Antibody Fv mutants against a putative endonuclease

The target is a putative endonuclease from Pseudomonadota.

Target sequence: MTWLVYLLECADGSYYAGITNRLEHRLEAHNSGEGARYTRSRRPVTVIATQTHSDRSEASKAEARLKRLPRSQKRAFFET

Starting Fv, with its heavy chain (HC) and light chain (LC) each numbered sequentially: VH: QVQLQESGPGLVKPSETLSLTCTVSGFSITSYSLHWVRQAPGKGLEWLGVINLLGLTMYNTPFTSRLTISVDTSKNQFSLKLSSVTAADTAVYYCARDDRWTFDHWGQGTLVTVSS VL: EIVLTQSPDFQSVTPKEKVTITCRASQSVYKGLHWYQQKPDQSPKLLIKHASTLESGIPSRFSGSGSGTDFTLTINSLEAEDAATYYCQQSLDSPYTFGQGTKLEIK

Structure prediction before any mutation:
Amino acid sequence: MTWLVYLLECADGSYYAGITNRLEHRLEAHNSGEGARYTRSRRPVTVIATQTHSDRSEASKAEARLKRLPRSQKRAFFET
Amino acid sequence: QVQLQESGPGLVKPSETLSLTCTVSGFSITSYSLHWVRQAPGKGLEWLGVINLLGLTMYNTPFTSRLTISVDTSKNQFSLKLSSVTAADTAVYYCARDDRWTFDHWGQGTLVTVSS
Amino acid sequence: EIVLTQSPDFQSVTPKEKVTITCRASQSVYKGLHWYQQKPDQSPKLLIKHASTLESGIPSRFSGSGSGTDFTLTINSLEAEDAATYYCQQSLDSPYTFGQGTKLEIK
């Protein structure tokens, strides 16, 4: 089962990072207001980048690295 | 005014290293991801790789063993080296700036011919 | 890697007509699909970003639509200077990839 680290761009231009194995379902949840408090007030959101990982554990480690990066450097995470 | 310009030899012998430089102006080279894209004569566009604003590189799979992209911030330049070239590497080579996940500015391109 | 397949490969068109070019992705790229125009002997030029956003300075006769796997570039009322090759490109996942191109010629 493939896991993804994903980055969303919100309506206000801010970023939201997460992991999932069902990206389409997760995106629908965000845009319906059932995804997260942060994205609910910043809809619509769109996926701007993904990174594939072999399992949930590797995706979780990668997400942690992504979240520690400042906003200006989050794009670079997806080019590693 | 944002500008990118490729430079380097137009003719490279088989098995040698293709070496190109992209000189940029109108922006700081350390503020954007910078890409190389090539186009064989009569063919489509092929993404080669990127050097990002943190100085890290990522290469398209067929090129991982032969491609090096590097930056020289003091000269506002970044470069491409492609080793062990063959006739299949004959192409127009473009440098491009990445802004918000798109290639918003491109150099004019430089033709590199691999021939004996 | 994500393969982008354009249709048609080639189209001969009459000025003032509406032209539609499609791009199909082998897996969902959401809105991470962009369109470029390349005229003969020129570098590519960005036309449409994020499926449907017109790049600054591009004529309004160009538009883009779609999300997921199916995308369309439309030229309403073709002009002679629109004769070019058009490429789609995805930025969602590495390696970044281009469609094979669609060449438009004027009848």

Every structure and binding outcome here is computed, and none has been measured.

1. The starting Fv is the first parent sequence. Its HC S33, in CDR-H1, hydrogen-bonds to target E79. What does HC S33R do? Result: Predicted binding is greatly reduced, and the mutant cannot be placed reliably on the target. Arginine could pair with glutamate in principle, but it is probably too long for a space where serine already reaches.

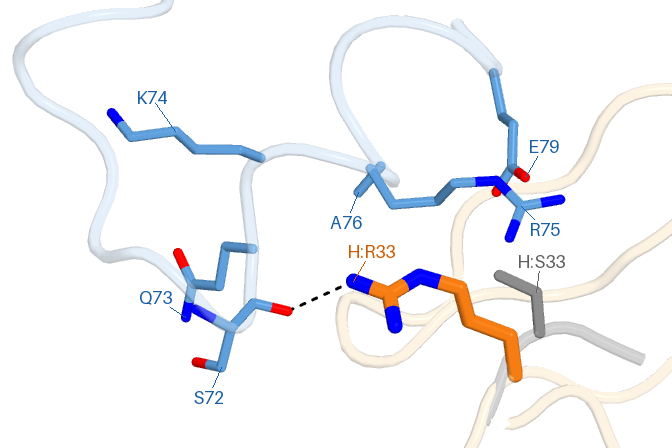
HC S33R near target R75, A76 and E79, with the old side chain in gray, the new one in orange and target residues in blue. In every panel, a dashed line is a polar contact in that particular model; the text goes by what most predictions agree on, which may be fewer bonds.

2. LC Y30, in CDR-L1, lies against target L23, E24, L27 and V47 and hydrogen-bonds to E24. How does LC Y30M compare? Result: Predicted binding is sharply reduced, with no dependable model of the complex. Methionine is hydrophobic, but this patch may need the broad ring of tyrosine, its hydroxyl, or both.

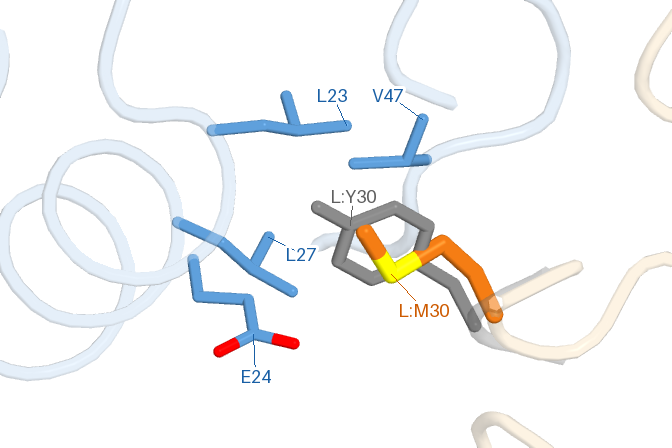
LC Y30M beside target L23, E24, L27 and V47.

3. LC D93, in CDR-L3, only grazes target T50. What follows from LC D93Y? Result: Predicted binding is unchanged, and the parent sequence stays. The tyrosine rests on target T50 and LC L92 gains a backbone hydrogen bond to that residue, while LC Y30 loses its bond to target E24. These changes may offset each other.

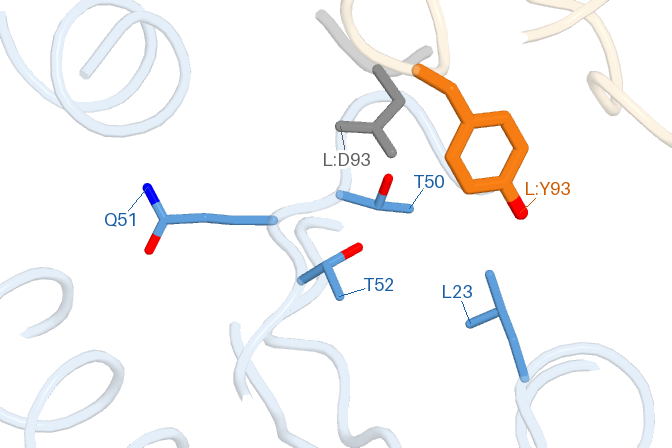
LC D93Y with target T50, Q51 and T52.

4. HC N52, in CDR-H2, hydrogen-bonds to the backbone of target A76 and contacts A76 and E79. LC Y96, in CDR-L3, brushes target F78 and E79, while HC S33 bonds to E79 and LC Y30 covers the target's L23 patch. What if HC S33T, HC N52E, LC Y30V and LC Y96F are combined? Result: Predicted binding is greatly reduced, and no trustworthy complex emerges. Losing the LC Y30 ring or placing an acid near target E79 could contribute, but the mutations cannot be judged separately.

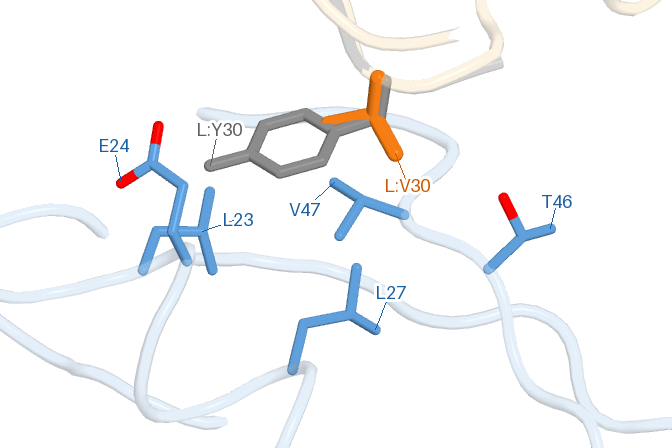
LC Y30V laid onto the parent's pose, with target L23, E24, L27 and V47.

5. HC N52 offers its amide to the backbone of target A76, close to E79. What happens with the similarly shaped HC N52D? Result: A large reduction in predicted binding leaves the binding position uncertain. Aspartate cannot donate a hydrogen bond as the amide can, and its charge may also repel target E79.

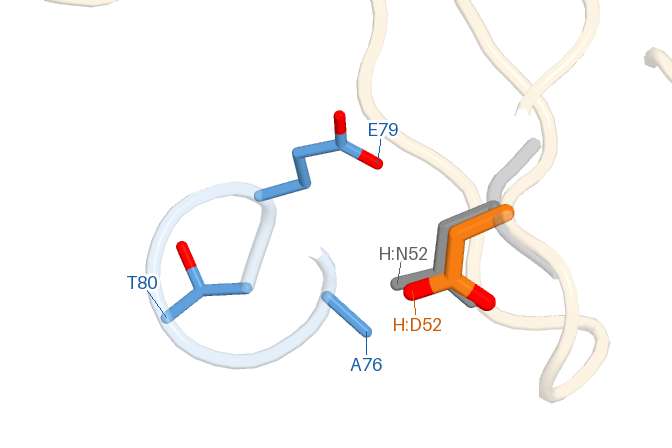
HC N52D near target A76, E79 and T80.

6. HC N52 bonds to target A76, and HC L53 touches target Q73. HC D98, in CDR-H3, forms a salt bridge with target R75 but sits near the like charge of E79. LC L92 lies along target V47 to T50, bonding backbone to backbone with T50. How do HC N52V, HC L53T, HC D98E and LC L92F fare together? Result: Predicted binding is strongly reduced, without a reliable structure to inspect. Removal of the HC N52 amide is one plausible cause, though any of the mutations may share responsibility.

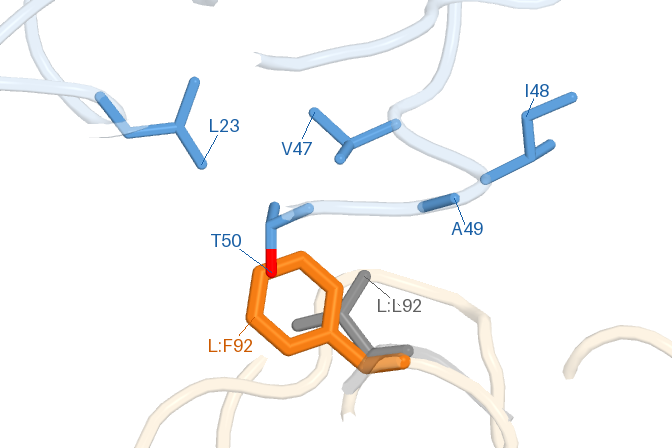
LC L92F laid onto the parent's pose, with target V47, I48, A49 and T50.

7. HC N52 contacts the acidic target E79 as well as A76. What does a positive charge, HC N52K, do here? Result: Predicted binding is greatly reduced, and the complex is poorly defined. Since either charge fares badly, the position probably needs the short reach and hydrogen-bonding geometry of a neutral amide.

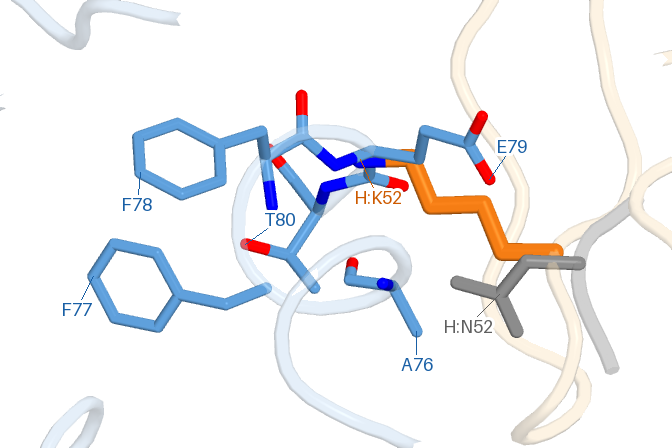
HC N52K laid onto the parent's pose, with target A76, E79 and T80.

8. HC S33 and HC N52 bond to target E79 and A76, respectively. HC D99 has no lasting target contact, and LC K31 skims target T46 and V47. What comes of HC S33H, HC N52W, HC D99Q and LC K31H? Result: The mutant shows heavily reduced predicted binding and no credible placement. Rings at HC 33 and 52 may crowd the target helix, although this combination isolates neither.

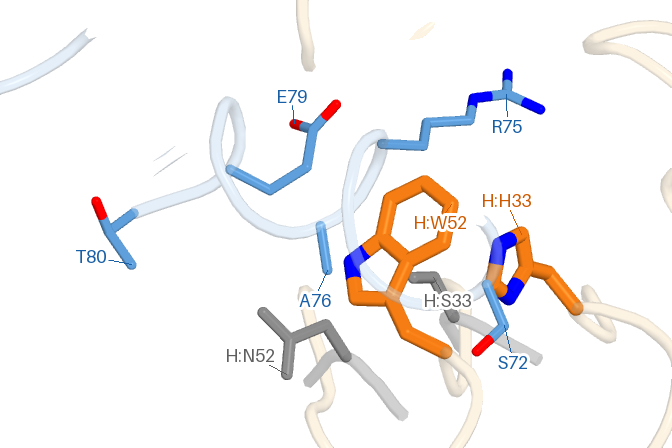
HC N52W and HC S33H near target R75, A76 and E79.

9. LC D93 makes only glancing contact with target T50. What is the effect of removing its side chain with LC D93G? Result: Predicted binding is unchanged, so the aspartate stays. Glycine makes no consistent target contact, which suggests that the aspartate contributes little in this parent sequence.

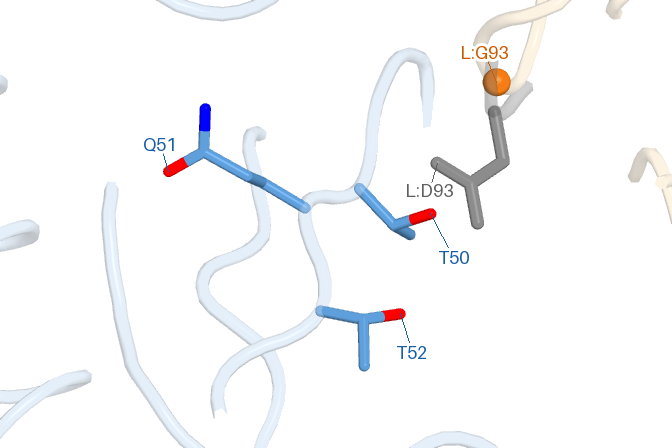
LC D93G with target T50, Q51 and T52.

10. LC G32, in CDR-L1, has no stable contact with the target. What is the effect of adding a side chain with LC G32N? Result: Predicted binding is greatly improved, and this mutant becomes the parent sequence. The asparagine hydrogen-bonds to the backbone of target V47 and rests against I48. It appears to fill an unused space and give a backbone group on the target strand a polar partner.

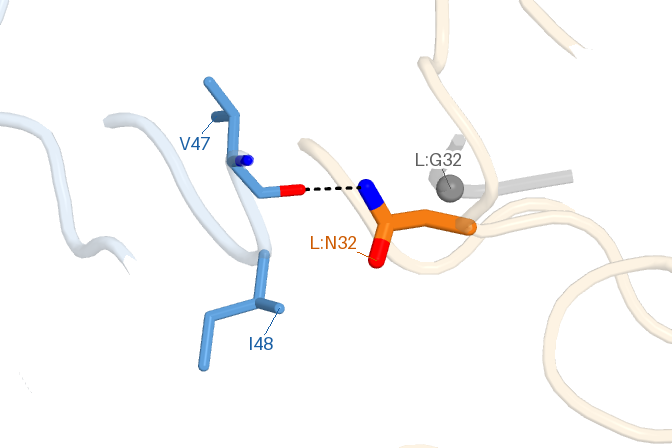
LC G32N beside target V47 and I48.

11. In the new parent sequence, LC Y30 still covers target L23, E24, L27 and V47 and bonds to E24. How does LC Y30D fare? Result: Predicted binding is severely reduced, and no clear pose is found. Aspartate may repel target E24, but the similar outcome with neutral methionine points to loss of the tyrosine itself as the shared cause.

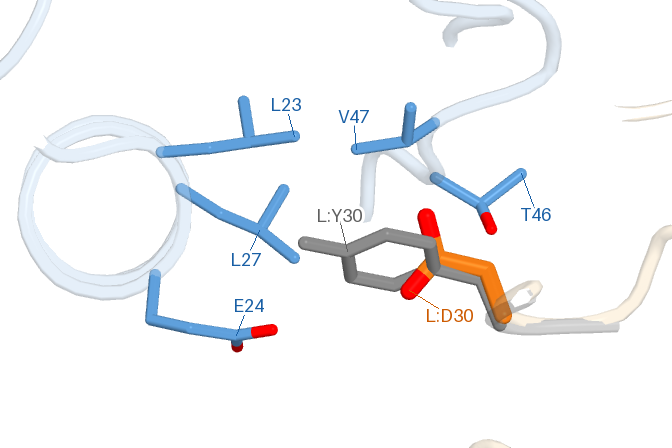
LC Y30D laid onto the parent's pose, with target L23, E24, L27 and V47.

12. HC W101, in CDR-H3, presses against target I48, A49, R75 and F78. What does the smaller ring of HC W101F do? Result: There is a large improvement in predicted binding, and the mutation joins the parent sequence. Phenylalanine contacts target A49, R75 and E79. HC M58 now reaches target T80, and HC R100 meets target R75 despite their like charges. HC D98 loses its salt bridge, and HC N52 its contact with target E79. The smaller ring may let the loops settle differently, but the contacts do not explain the size of the gain.

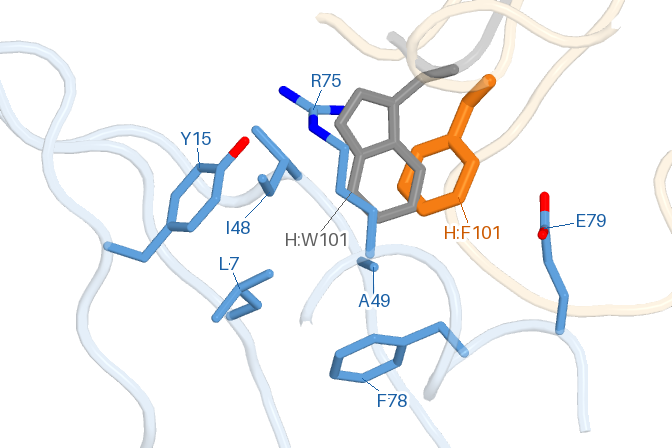
HC W101F among target I48, A49, R75, F78 and E79.

13. HC M58, in CDR-H2, touches target E79 and T80, and HC D98 remains near the negative E79. HC F101 contacts target A49, R75 and E79, while LC D93 now hydrogen-bonds to target T50. What do HC M58G, HC D98T, HC F101Y and LC D93Q do together? Result: Predicted binding is improved, and all four enter the parent sequence. HC Y101 keeps the ring contacts and bonds to the backbone of target R75, and LC Q93 bonds to target T50 and T52. HC G58 and T98 hardly reach the target. Elsewhere, HC L53 contacts target Q73, LC Y96 contacts target E79, and LC S94 bonds to the E79 backbone, while HC L56 leaves target T80. Added hydrogen bonds and less charge repulsion may both help, but no single mutation can be credited.

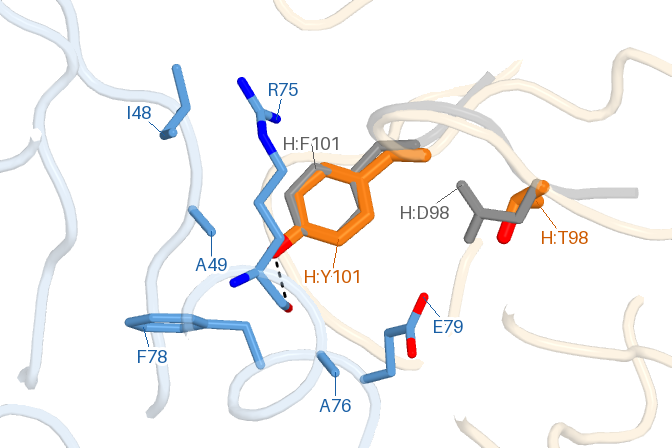
HC F101Y and HC D98T near target A49, R75 and E79.

14. LC N32 bonds to the backbone of target V47 and touches I48. How does LC N32F suit these hydrophobic neighbors? Result: Predicted binding is greatly reduced. The ring lies against target V47 and I48, but the hydrogen bond is gone. A compact partner for the backbone seems to matter more here than hydrophobic surface.

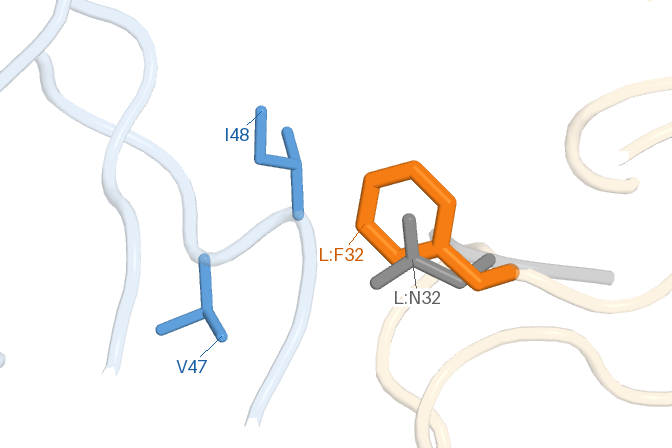
LC N32F beside target V47 and I48.

15. HC G58 has only faint contact with target E79 and T80. What does HC G58S change? Result: Predicted binding is unchanged, and glycine is retained. Serine bonds to the backbone of target E79 and touches T80. HC L56 also regains target T80, but HC V50 loses target E79, so the exchange may be roughly even.

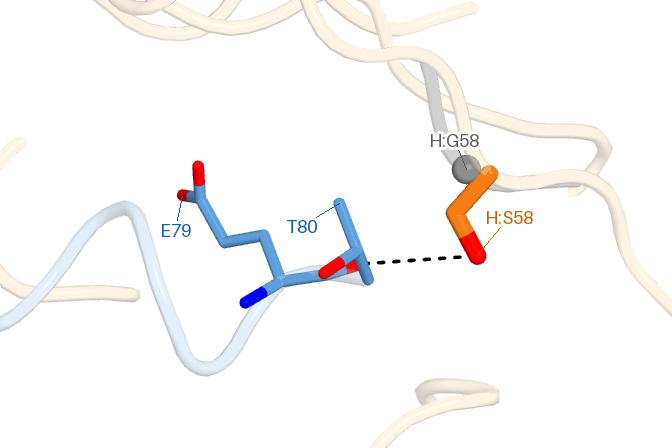
HC G58S next to target E79 and T80.

16. LC Y96 rests against target E79. What happens when LC Y96K puts a positive charge there? Result: The mutation leaves predicted binding unchanged and is not kept. Lysine maintains the contact and forms a salt bridge with target E79. HC S33 gains packing and HC H35 a hydrogen bond with the same glutamate, and HC V50 reaches target T80. However, LC Q93 loses its bond to target T52 and LC S94 its bond to the target E79 backbone, possibly canceling the gains.

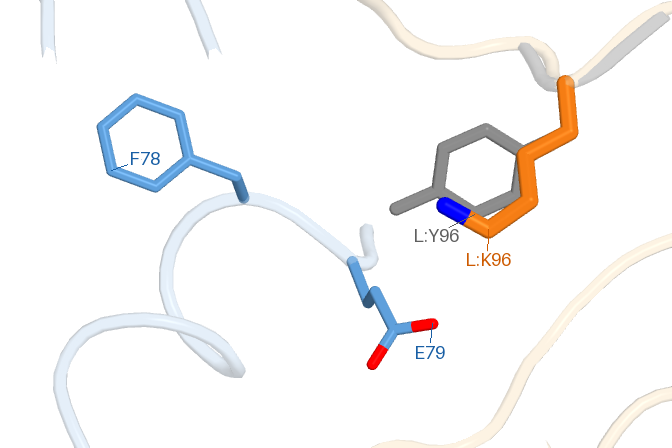
LC Y96K next to target F78 and E79.

17. HC R100, in CDR-H3, forms a salt bridge with target E9 while lying against the positive target R75. How does the neutral HC R100Q compare? Result: Predicted binding is unchanged, so arginine remains. Glutamine still contacts target R75. An attraction and a repulsion disappear together, which probably leaves little net effect.

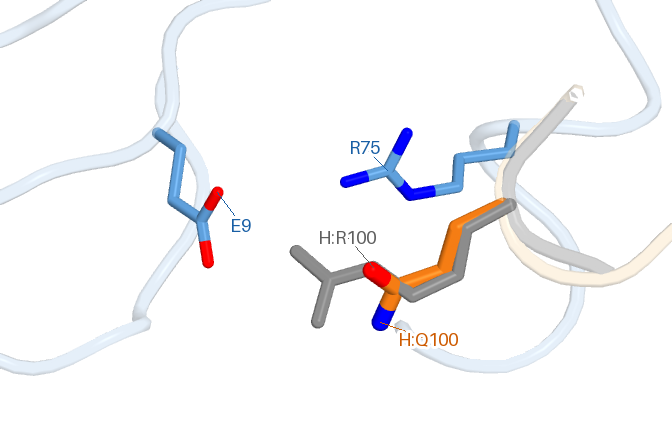
HC R100Q with target E9 and R75.

18. HC T57, in CDR-H2, scarcely meets target T80. What does the more hydrophobic HC T57L do? Result: With predicted binding unchanged, the parent sequence stands. Leucine's contact with target T80 is equally marginal, suggesting that this position lies at the rim of the interface.

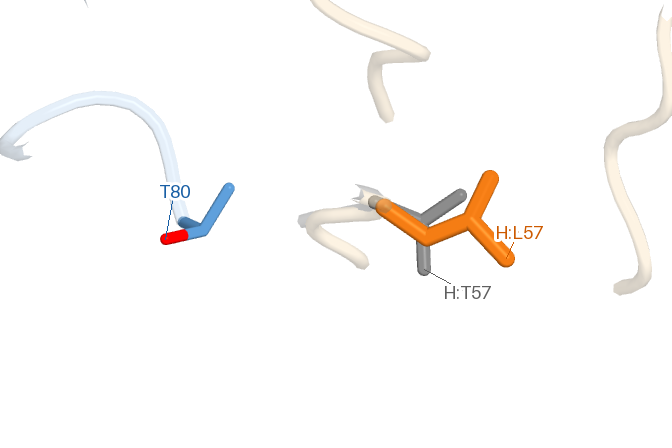
HC T57L near target T80.

The best design overall is mutant 13, whose predicted binding is greatly improved over the start and whose interface is modelled with confidence. Relative to the starting Fv, it carries HC M58G, HC D98T, HC W101Y, LC G32N and LC D93Q.

Final sequence: VH: QVQLQESGPGLVKPSETLSLTCTVSGFSITSYSLHWVRQAPGKGLEWLGVINLLGLTGYNTPFTSRLTISVDTSKNQFSLKLSSVTAADTAVYYCARTDRYTFDHWGQGTLVTVSS VL: EIVLTQSPDFQSVTPKEKVTITCRASQSVYKNLHWYQQKPDQSPKLLIKHASTLESGIPSRFSGSGSGTDFTLTINSLEAEDAATYYCQQSLQSPYTFGQGTKLEIK

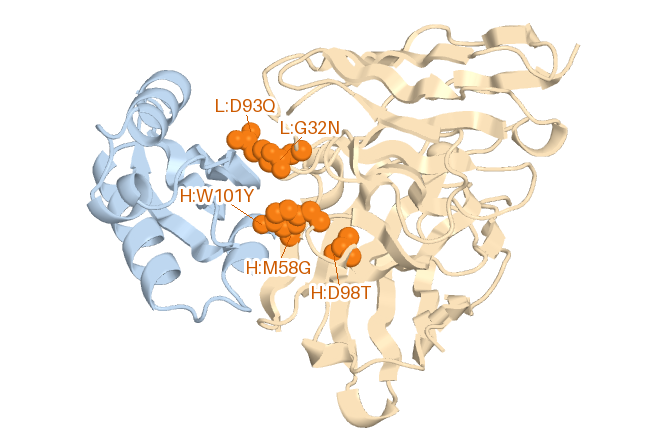
The whole final complex, with the target in pale blue, the binder in pale orange and side chains that differ from the start as orange spheres.

The predictions favor a binder that engages both the target helix from R75 to E79 and the target strand from V47 to T52. On the helix side, they favor small, neutral hydrogen-bonding residues: HC S33 for target E79 and HC N52 for the backbone of target A76. HC V50, L53 and L54 supply the surrounding packing. At HC 101, between helix and strand, phenylalanine is preferred to tryptophan, and tyrosine adds a bond to the target backbone within the best combination.

On the light chain, the predictions favor tyrosine at LC 30 over the target patch of L23, E24, L27 and V47, and asparagine at LC 32 for the backbone of target V47. LC L92 and Q93 continue the hydrogen bonding along the strand, though the benefit of glutamine alone is untested.

The changes to avoid, by these predictions, are a long, charged residue at HC 33, either charge at HC 52, loss of the tyrosine at LC 30 and a bulky nonpolar ring at LC 32. HC 57, 58 and 100 and LC 93 and 96 tolerate the single mutations tried, and an extra hydrogen bond or salt bridge there need not improve predicted binding when neighboring contacts are lost.